# Shaping a minibinder against a bacterial ASCH domain

A tryptophan sits on a helix of this bacterial ASCH domain-containing protein, in a site that combines nonpolar side chains with aspartate-bearing loops. A 69-residue helical minibinder was varied against that surface. All structures and binding effects described here were computed, not measured.

Target sequence: MVAYNFKPQFAGPVERGEKTQTIRRTGKRRHARPGDTLQLYTGMRTKSCRLLALVKCSNTWAIEIRPDGRVYLDGELLNDVDQVQQLVQDDGFGDIPEFLWFFCPASEHFKGVLIKWEALDDA

Starting binder: QSEATRRARQIAAFVYNMLRLNPGDPDTERKIERLIRTLSGELAEFARRKLRQFRRYRRELERGEVSAD

Here is the predicted structure of the unmutated complex.
């Protein structure tokens, strides 16, 4: 079981099932693998800590994000406009520049792991 | 540089990268047009301008208006 914390701006989208993935920087903690149960929180280590969802990790990819909009998954450059746009939307961003600003704020390259999950059914 | 300028440069670079990676692919141009319709006005304008620049360059190449060297 792996826990991830989300900033308040993402809590609603995660809870509503609109955000179904997270992108985390590599190198600090072991990240989820397919099949892991994920505990998704907001406000961890605060009095407003709340469980947003229990979900199952469906896929992970190594991800690299360039400030010019190039996105690599497991070393392959995404060359489909719709694929990039869907990735941005699934991560909870309104448009591509907002996504790039978040991950590449000083025009630095980003390296991490894309972790996608499946919403549990109505059970 | 300002946030607005950075955002405009980023969307323009993204559009250019997609067009360069998919040369001659009409599906990519349609997808970019669809993307532009989802952008806020200023960003849409920059993206649309980049698409027009690419189309103009392609027409010039096809007509041999650039060097034949």
């Amino acid at each position: 079981m792996v826990a991830y914390n989300f900033k308040p701006q993402f809590a609603g989208p995660v809870e509503r099932g609109e955000k179904t993935q997270t992108i985390r920087r590599t190198g600090k903690r072991r990240h989820a693998r397919p099949g892991d149960t994920l505990q998704l929180y907001t406000g961890m280590r605060t009095k407003s800590c709340r469980l947003l969802a229990l979900v199952k990790c469906s896929n992970t990819w190594a991800i690299e994000i360039r400030p010019d909009g190039r996105v690599y998954l497991d070393g392959e450059l995404l060359n489909d406009v719709d694929q990039v746009q869907q990735l941005v939307q699934d991560d909870g961003f309104g448009d591509i520049p907002e996504f790039l600003w978040f991950f590449c704020p000083a025009s630095e390259h980003f390296k991490g792991v894309l972790i996608k999950w499946e919403a549990l059914d109505d059970a | 540089q300002s946030e607005a300028t950075r955002r405009a440069r980023q969307i323009a670079a993204f559009v250019y990268n997609m067009l360069r990676l998919n040369p001659g692919d009409p599906d990519t141009e349609r997808k970019i047009e669809r993307l532009i319709r989802t952008l806020s006005g200023e960003l849409a304008e920059f993206a649309r301008r980049k698409l027009r620049q690419f189309r103009r360059y392609r027409r010039e190449l096809e007509r041999g208006e650039v060097s034949a060297d």

Initially, the binder's first helix lay across the target's W101, L100 and P97 and continued past its D68 to N79. The binder's second helix met the target's D80, V81, D82, Q85 and I96. Each variant was built on, and compared with, the best design up to that point, called the template. All substitutions were in the binder.

## 1. T28I/L43Y

With T28I/L43Y, the binder was predicted to bind far worse. T28, on helix 2, had only grazed the target's V81, and L43, on helix 3, had been similarly marginal to its D95 and P97. Larger side chains can close such gaps, but no reliable bound arrangement emerged, and the starting design remained the template.

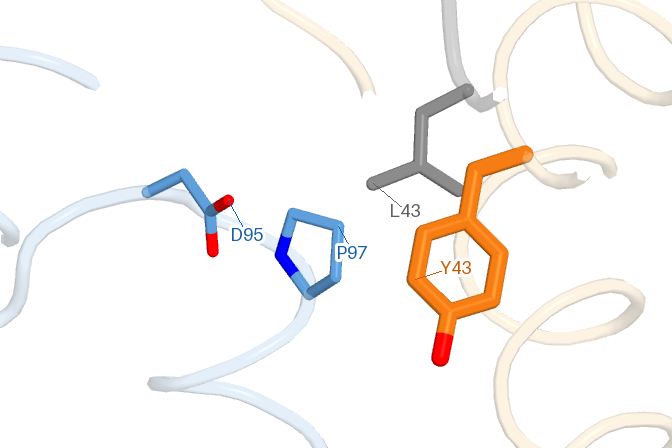
L43Y near the target's D95 and P97, with the old side chain gray, the new one orange and target residues blue. Throughout, dashed lines are the polar contacts of just the one model drawn; some don't hold up in repeat predictions, and the text doesn't count them.

## 2. F14N/L21S

F14N/L21S had a strongly negative predicted effect and left the binding position uncertain. F14, on helix 1, had nestled among the target's G69, V81, V84 and I96, while L21 had rested against its L77 and N79. Smaller, polar replacements probably covered too little of this largely nonpolar surface.

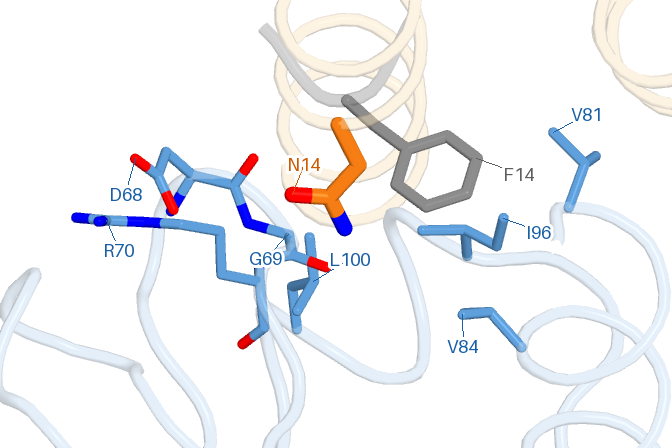
F14N, overlaid on the earlier pose, among the target's D68, G69, V81, V84 and I96.

## 3. F14Y/L43Y

After F14Y/L43Y, the modelled interface deteriorated sharply, with no dependable placement of the binder. Tyrosine kept the ring of F14 but added a hydroxyl, which may have lacked a partner near the target's V84 and I96. L43Y had also appeared in variant 1, however, and could have been responsible.

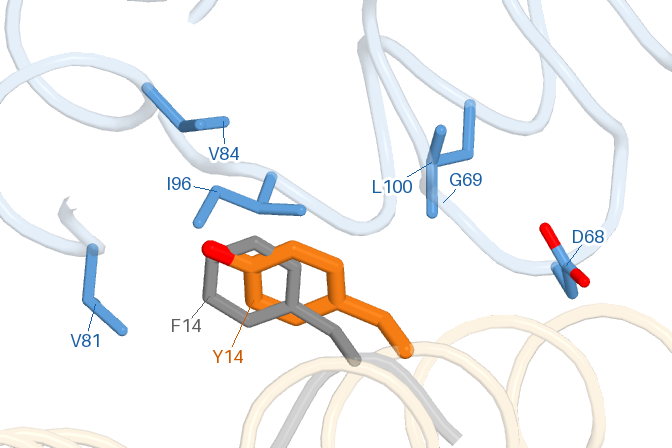
F14Y beside the target's G69, V81, V84 and I96.

## 4. N17Q/N22L/L35N/L43F

The N17Q/N22L/L35N/L43F variant was expected to be a much weaker binder and could not be docked with confidence. The binder's N17 and N22 had hydrogen-bonded to the target backbone at D68 and N79, respectively. Glutamine changed the reach of the first side chain, and leucine could not form the second bond. L35N also put an amide where leucine had met the target's V81, Q85 and I96. Any of these, or the ring at position 43, could have contributed.

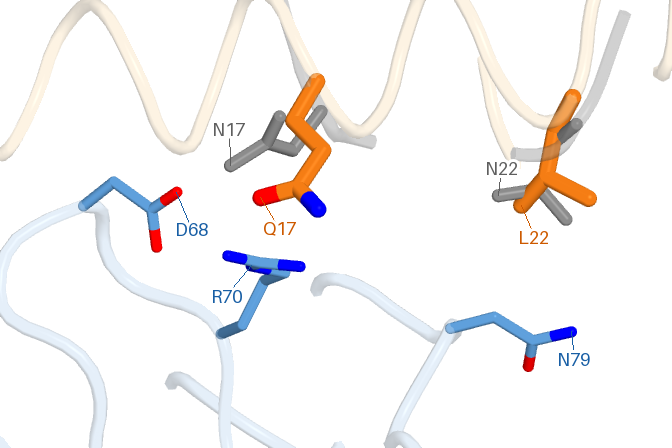
N17Q and N22L, overlaid on the earlier pose, near the target's D68, R70 and N79.

## 5. L21M/I32P/R34Y/L43I

L21M/I32P/R34Y/L43I was predicted to bind much worse, and its position on the target was unresolved. R34Y removed the charge behind a salt bridge to the target's D82. I32P placed proline, which lacks a backbone NH, within helix 2 and may have distorted it. The milder exchanges at 21 and 43 could not be judged separately.

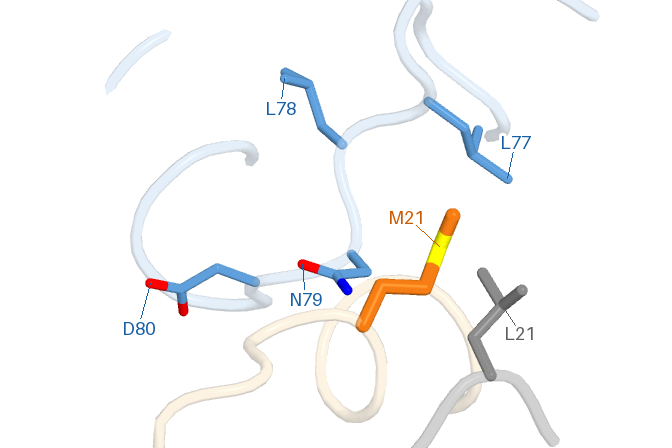
L21M, overlaid on the earlier pose, beside the target's L77, L78, N79 and D80.

## 6. I11Y/I32P

For I11Y/I32P, the predicted effect was strongly negative, with no trustworthy complex. The binder's I11 had leaned on the target's P97, where tyrosine may have been too bulky. Although I32 had only brushed the target's V81, proline could again have disturbed the helix carrying neighboring contacts.

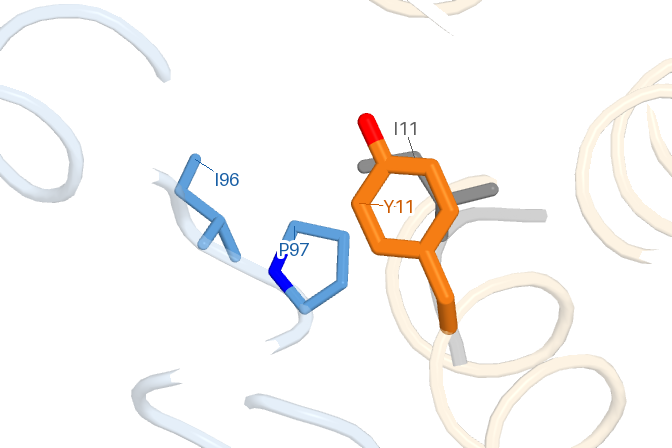
I11Y next to the target's I96 and P97.

## 7. Q10I/K31L

Q10I/K31L made the modelled interface deteriorate greatly, leaving no convincing bound structure. The binder's Q10 had touched the target's L100, and K31 had formed a salt bridge with its D80 while lying against V81 and D82. Leucine could not pair with aspartate, so the added hydrophobicity probably suited this acidic patch poorly.

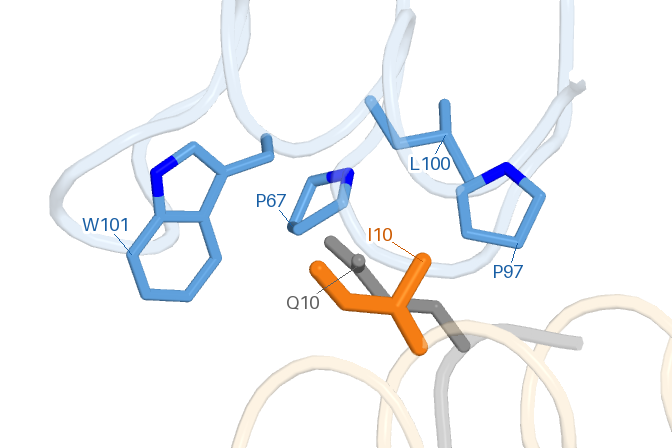
Q10I among the target's P67, P97, L100 and W101.

## 8. N22S/L35M

The N22S/L35M variant was expected to be a far weaker binder. The shorter S22 lost the hydrogen bond to the target's N79 backbone, and the binder's L21 also lost contact with N79. M35 kept the target's I96 but no longer met its V81 or Q85. New contacts from the binder's L39 to the target's D95 and P97 apparently did not compensate.

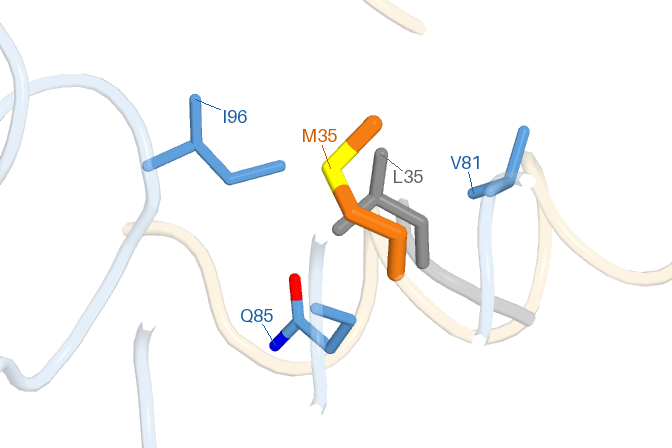
L35M near the target's V81, Q85 and I96.

## 9. R7E/Q10N/L21Y/R34F

With R7E/Q10N/L21Y/R34F, the design was predicted to bind far worse and had no well-defined placement. R7 and R34 had formed salt bridges to the target's D95 and D82, respectively. One became acidic and the other neutral, plausibly undermining charge complementarity. The shorter residue at 10 and the bulkier one at 21 added further possible causes.

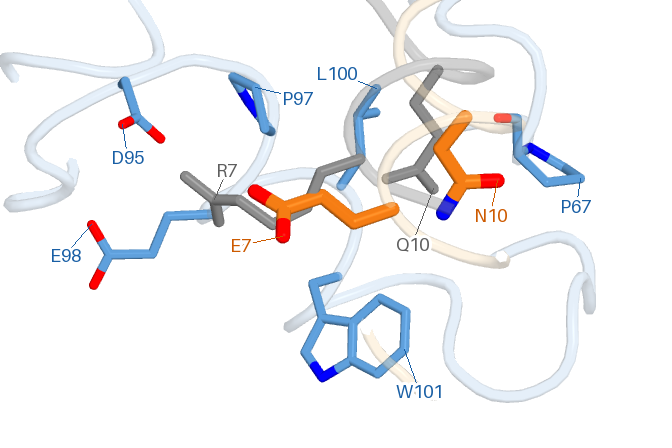
Q10N and R7E near the target's D95, P97, E98, L100 and W101.

## 10. L35F/L43M

With L35F/L43M, the design was predicted to bind better, and it became the template. F35 kept contact with the target's I96 and reached its P97, giving up V81 and Q85. M43 settled against the target's P97 and W101, where leucine had made little contact. A broad ring and a flexible nonpolar chain seemed to cover this patch well together, though neither was tested alone.

Elsewhere, the binder's Q10 traded contact with the target's L100 for a hydrogen bond to its C104 backbone. The binder's K31 gained a salt bridge to the target's D82, and N17 gained contact with its D68. The binder's R6 left the target's W101, and R7 lost its salt bridge to D95.

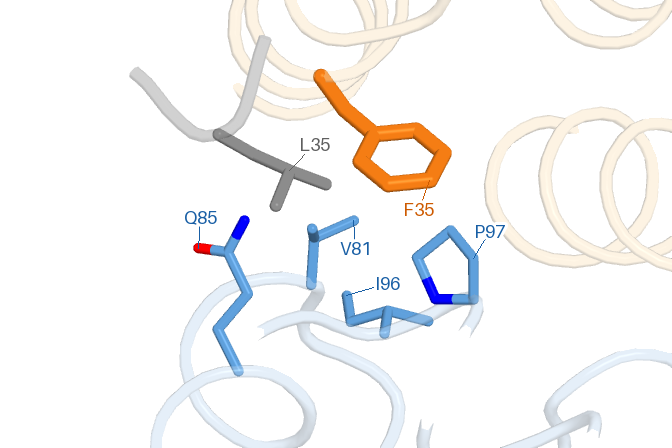
L35F beside the target's V81, Q85, I96 and P97.

## 11. R7K/A12G/A13N/A44R

R7K/A12G/A13N/A44R had a negative predicted effect. K7 still lay against the target's W101 but lacked the backbone hydrogen bond R7 had made there, and the binder's Q10 lost its bond to the target's C104. N13 retained contact with the target's D68, while positions 12 and 44 had no lasting target contacts before or after. Glycine and asparagine favor helices less than alanine does, so helix 1 may have been destabilized.

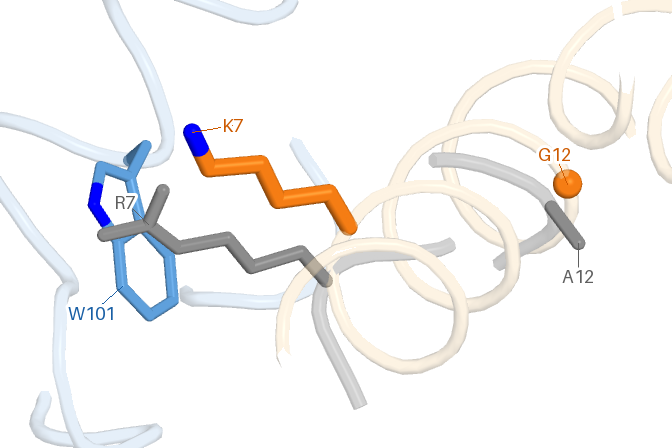
R7K and A12G, shown with the target's W101.

## 12. F14L/M43F

Following F14L/M43F, the modelled interface deteriorated severely, and no reliable binding mode was found. In the template, F14 touched the target's G69, V84, I96 and L100, a space leucine may have filled incompletely. Phenylalanine at 43 may also have fitted the target's P97 and W101 less readily than methionine.

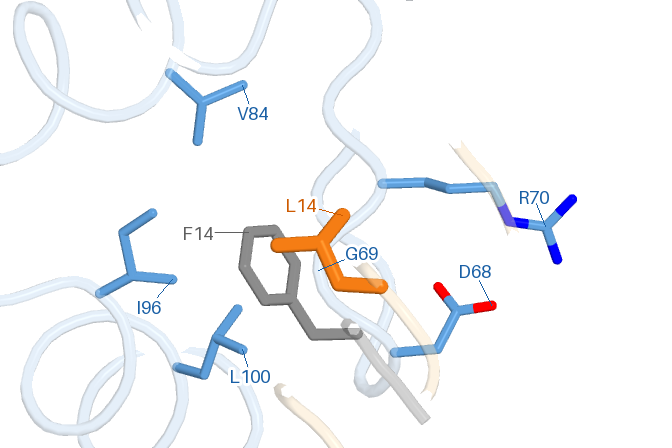
F14L among the target's G69, V84, I96 and L100.

## 13. F14Q/L39F

The F14Q/L39F variant was expected to be a much weaker binder, again with an uncertain placement. Glutamine brought a polar amide to the nonpolar surroundings of F14, while the loop residue L39, which had just skimmed the target's P97, grew larger. Every replacement of F14 had fared badly, suggesting a preference for phenylalanine, although each came with another substitution.

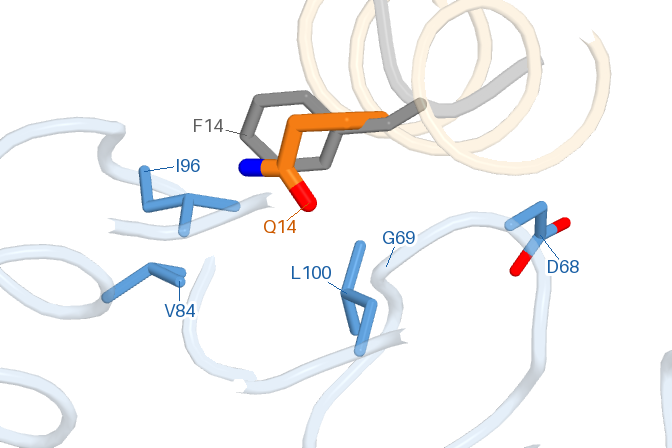
F14Q, overlaid on the earlier pose, near the target's G69, V84, I96 and L100.

## 14. R7K/L21A/A47S/R49A

The R7K/L21A/A47S/R49A variant was predicted to bind better and replaced the template. K7 stayed against the target's W101 without the backbone hydrogen bond. A21 only grazed the target's L77 and N79, and the binder's N17 lost its packing against the target's D68. Positions 47 and 49, on helix 3, had no persistent target contacts in either design. These contacts did not explain the gain, and R7K had also occurred in the unfavorable variant 11, so no single substitution could be credited.

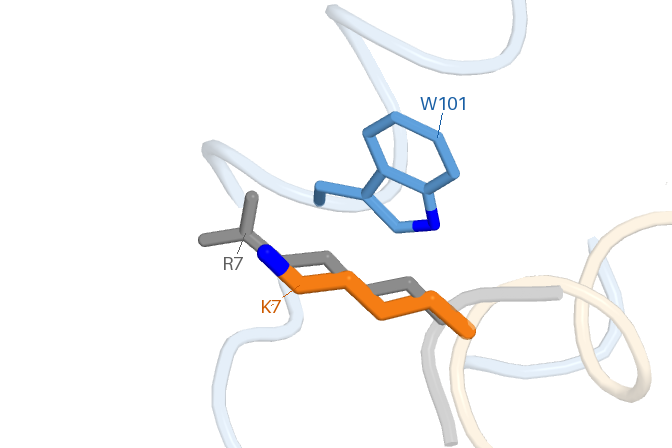
R7K beside the target's W101.

## 15. I11R/A13G

The predicted effect of I11R/A13G was strongly negative. I11 had covered the target's P97 and W101, whereas R11 touched its L100 and hydrogen-bonded to the L100 and C104 backbone. G13 largely lost contact with the target's D68. The binder's K7 and Q10 gained hydrogen bonds to the target's P105 and S107, respectively, but Q10 lost its bond to the P67 backbone. The binder's M43 left the target's W101, and M18 left its D80. New polar contacts apparently could not offset the lost packing, and glycine may have loosened the helix.

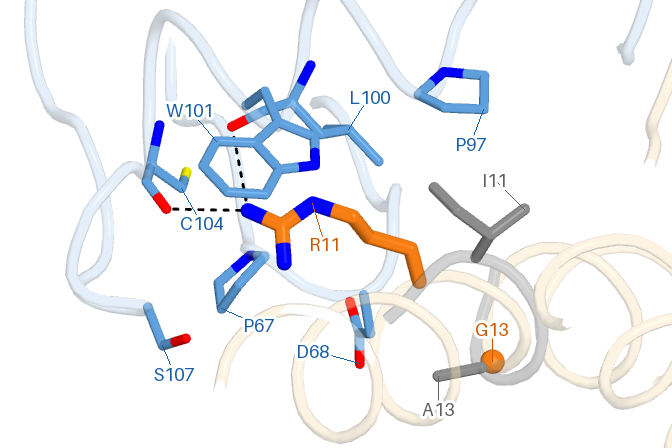
I11R and A13G near the target's D68, P97, L100, W101 and C104.

## 16. K7R/A13K/L39F/M43W

K7R/A13K/L39F/M43W was predicted to bind much worse, so the template was retained. R7 regained the salt bridge to the target's D95, K13 still touched its D68, and F39 made no steady contact. W43 met the target's D95 and P97 but, unlike methionine, missed W101. The binder's I11 also left W101, while F14 lost its backbone hydrogen bond to the target's D68 and N17 lost contact with its R70. The bulkier residues may have shifted the binder, at a cost that new contacts from its E3 and Q10 did not repay.

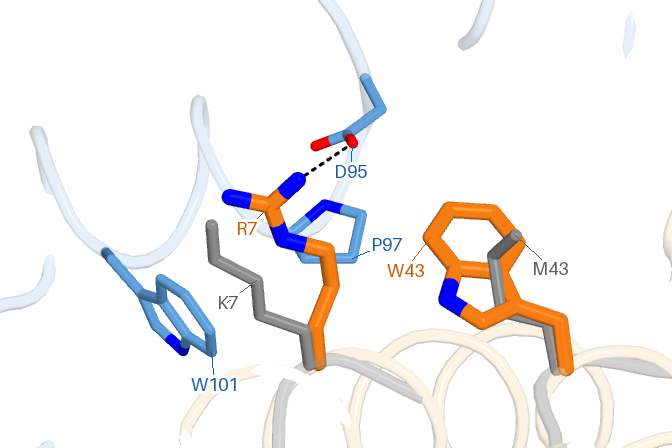
K7R and M43W near the target's D95, P97 and W101, with the old binder overlaid on the new pose.

## The final design and the target's preferences

Variant 14 was the best overall, carrying R7K/L21A/L35F/L43M/A47S/R49A relative to the start. It was predicted to bind far better than the starting design, with a confidently modelled interface.

Final binder: QSEATRKARQIAAFVYNMLRANPGDPDTERKIERFIRTLSGEMAEFSRAKLRQFRRYRRELERGEVSAD

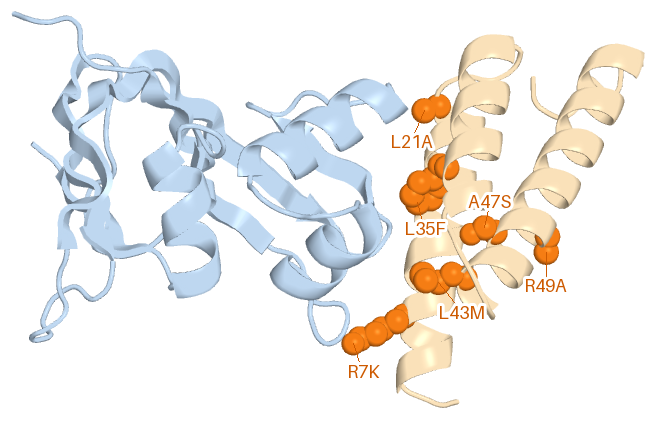
The final complex, with the target pale blue, the binder pale orange and side chains that differ from the start shown as orange spheres.

The predictions favored nonpolar coverage of the target's I96, P97 and W101, supplied by the binder's I11, F35 and M43, with K7 also lying against W101. They favored phenylalanine at binder position 14, against the target's G69, V84 and I96, and nonpolar M18 and I32 against its V81.

Polar contacts completed the favored interface. The amides of the binder's Q10, N17 and N22 hydrogen-bonded to the target backbone at P67, D68 and N79, respectively. The binder's positively charged K31 paired with the target's D80 and D82, and R34 with D82. A salt bridge to the target's D95 and a large side chain at binder position 21 both appeared dispensable.

Because substitutions always came in groups, the cautions are inferences. The predictions argued against replacing the binder's F14, removing the charges at 31 and 34, placing aromatic rings at 39 or 43, putting arginine or tyrosine at 11, and introducing proline or glycine into the contacting helices.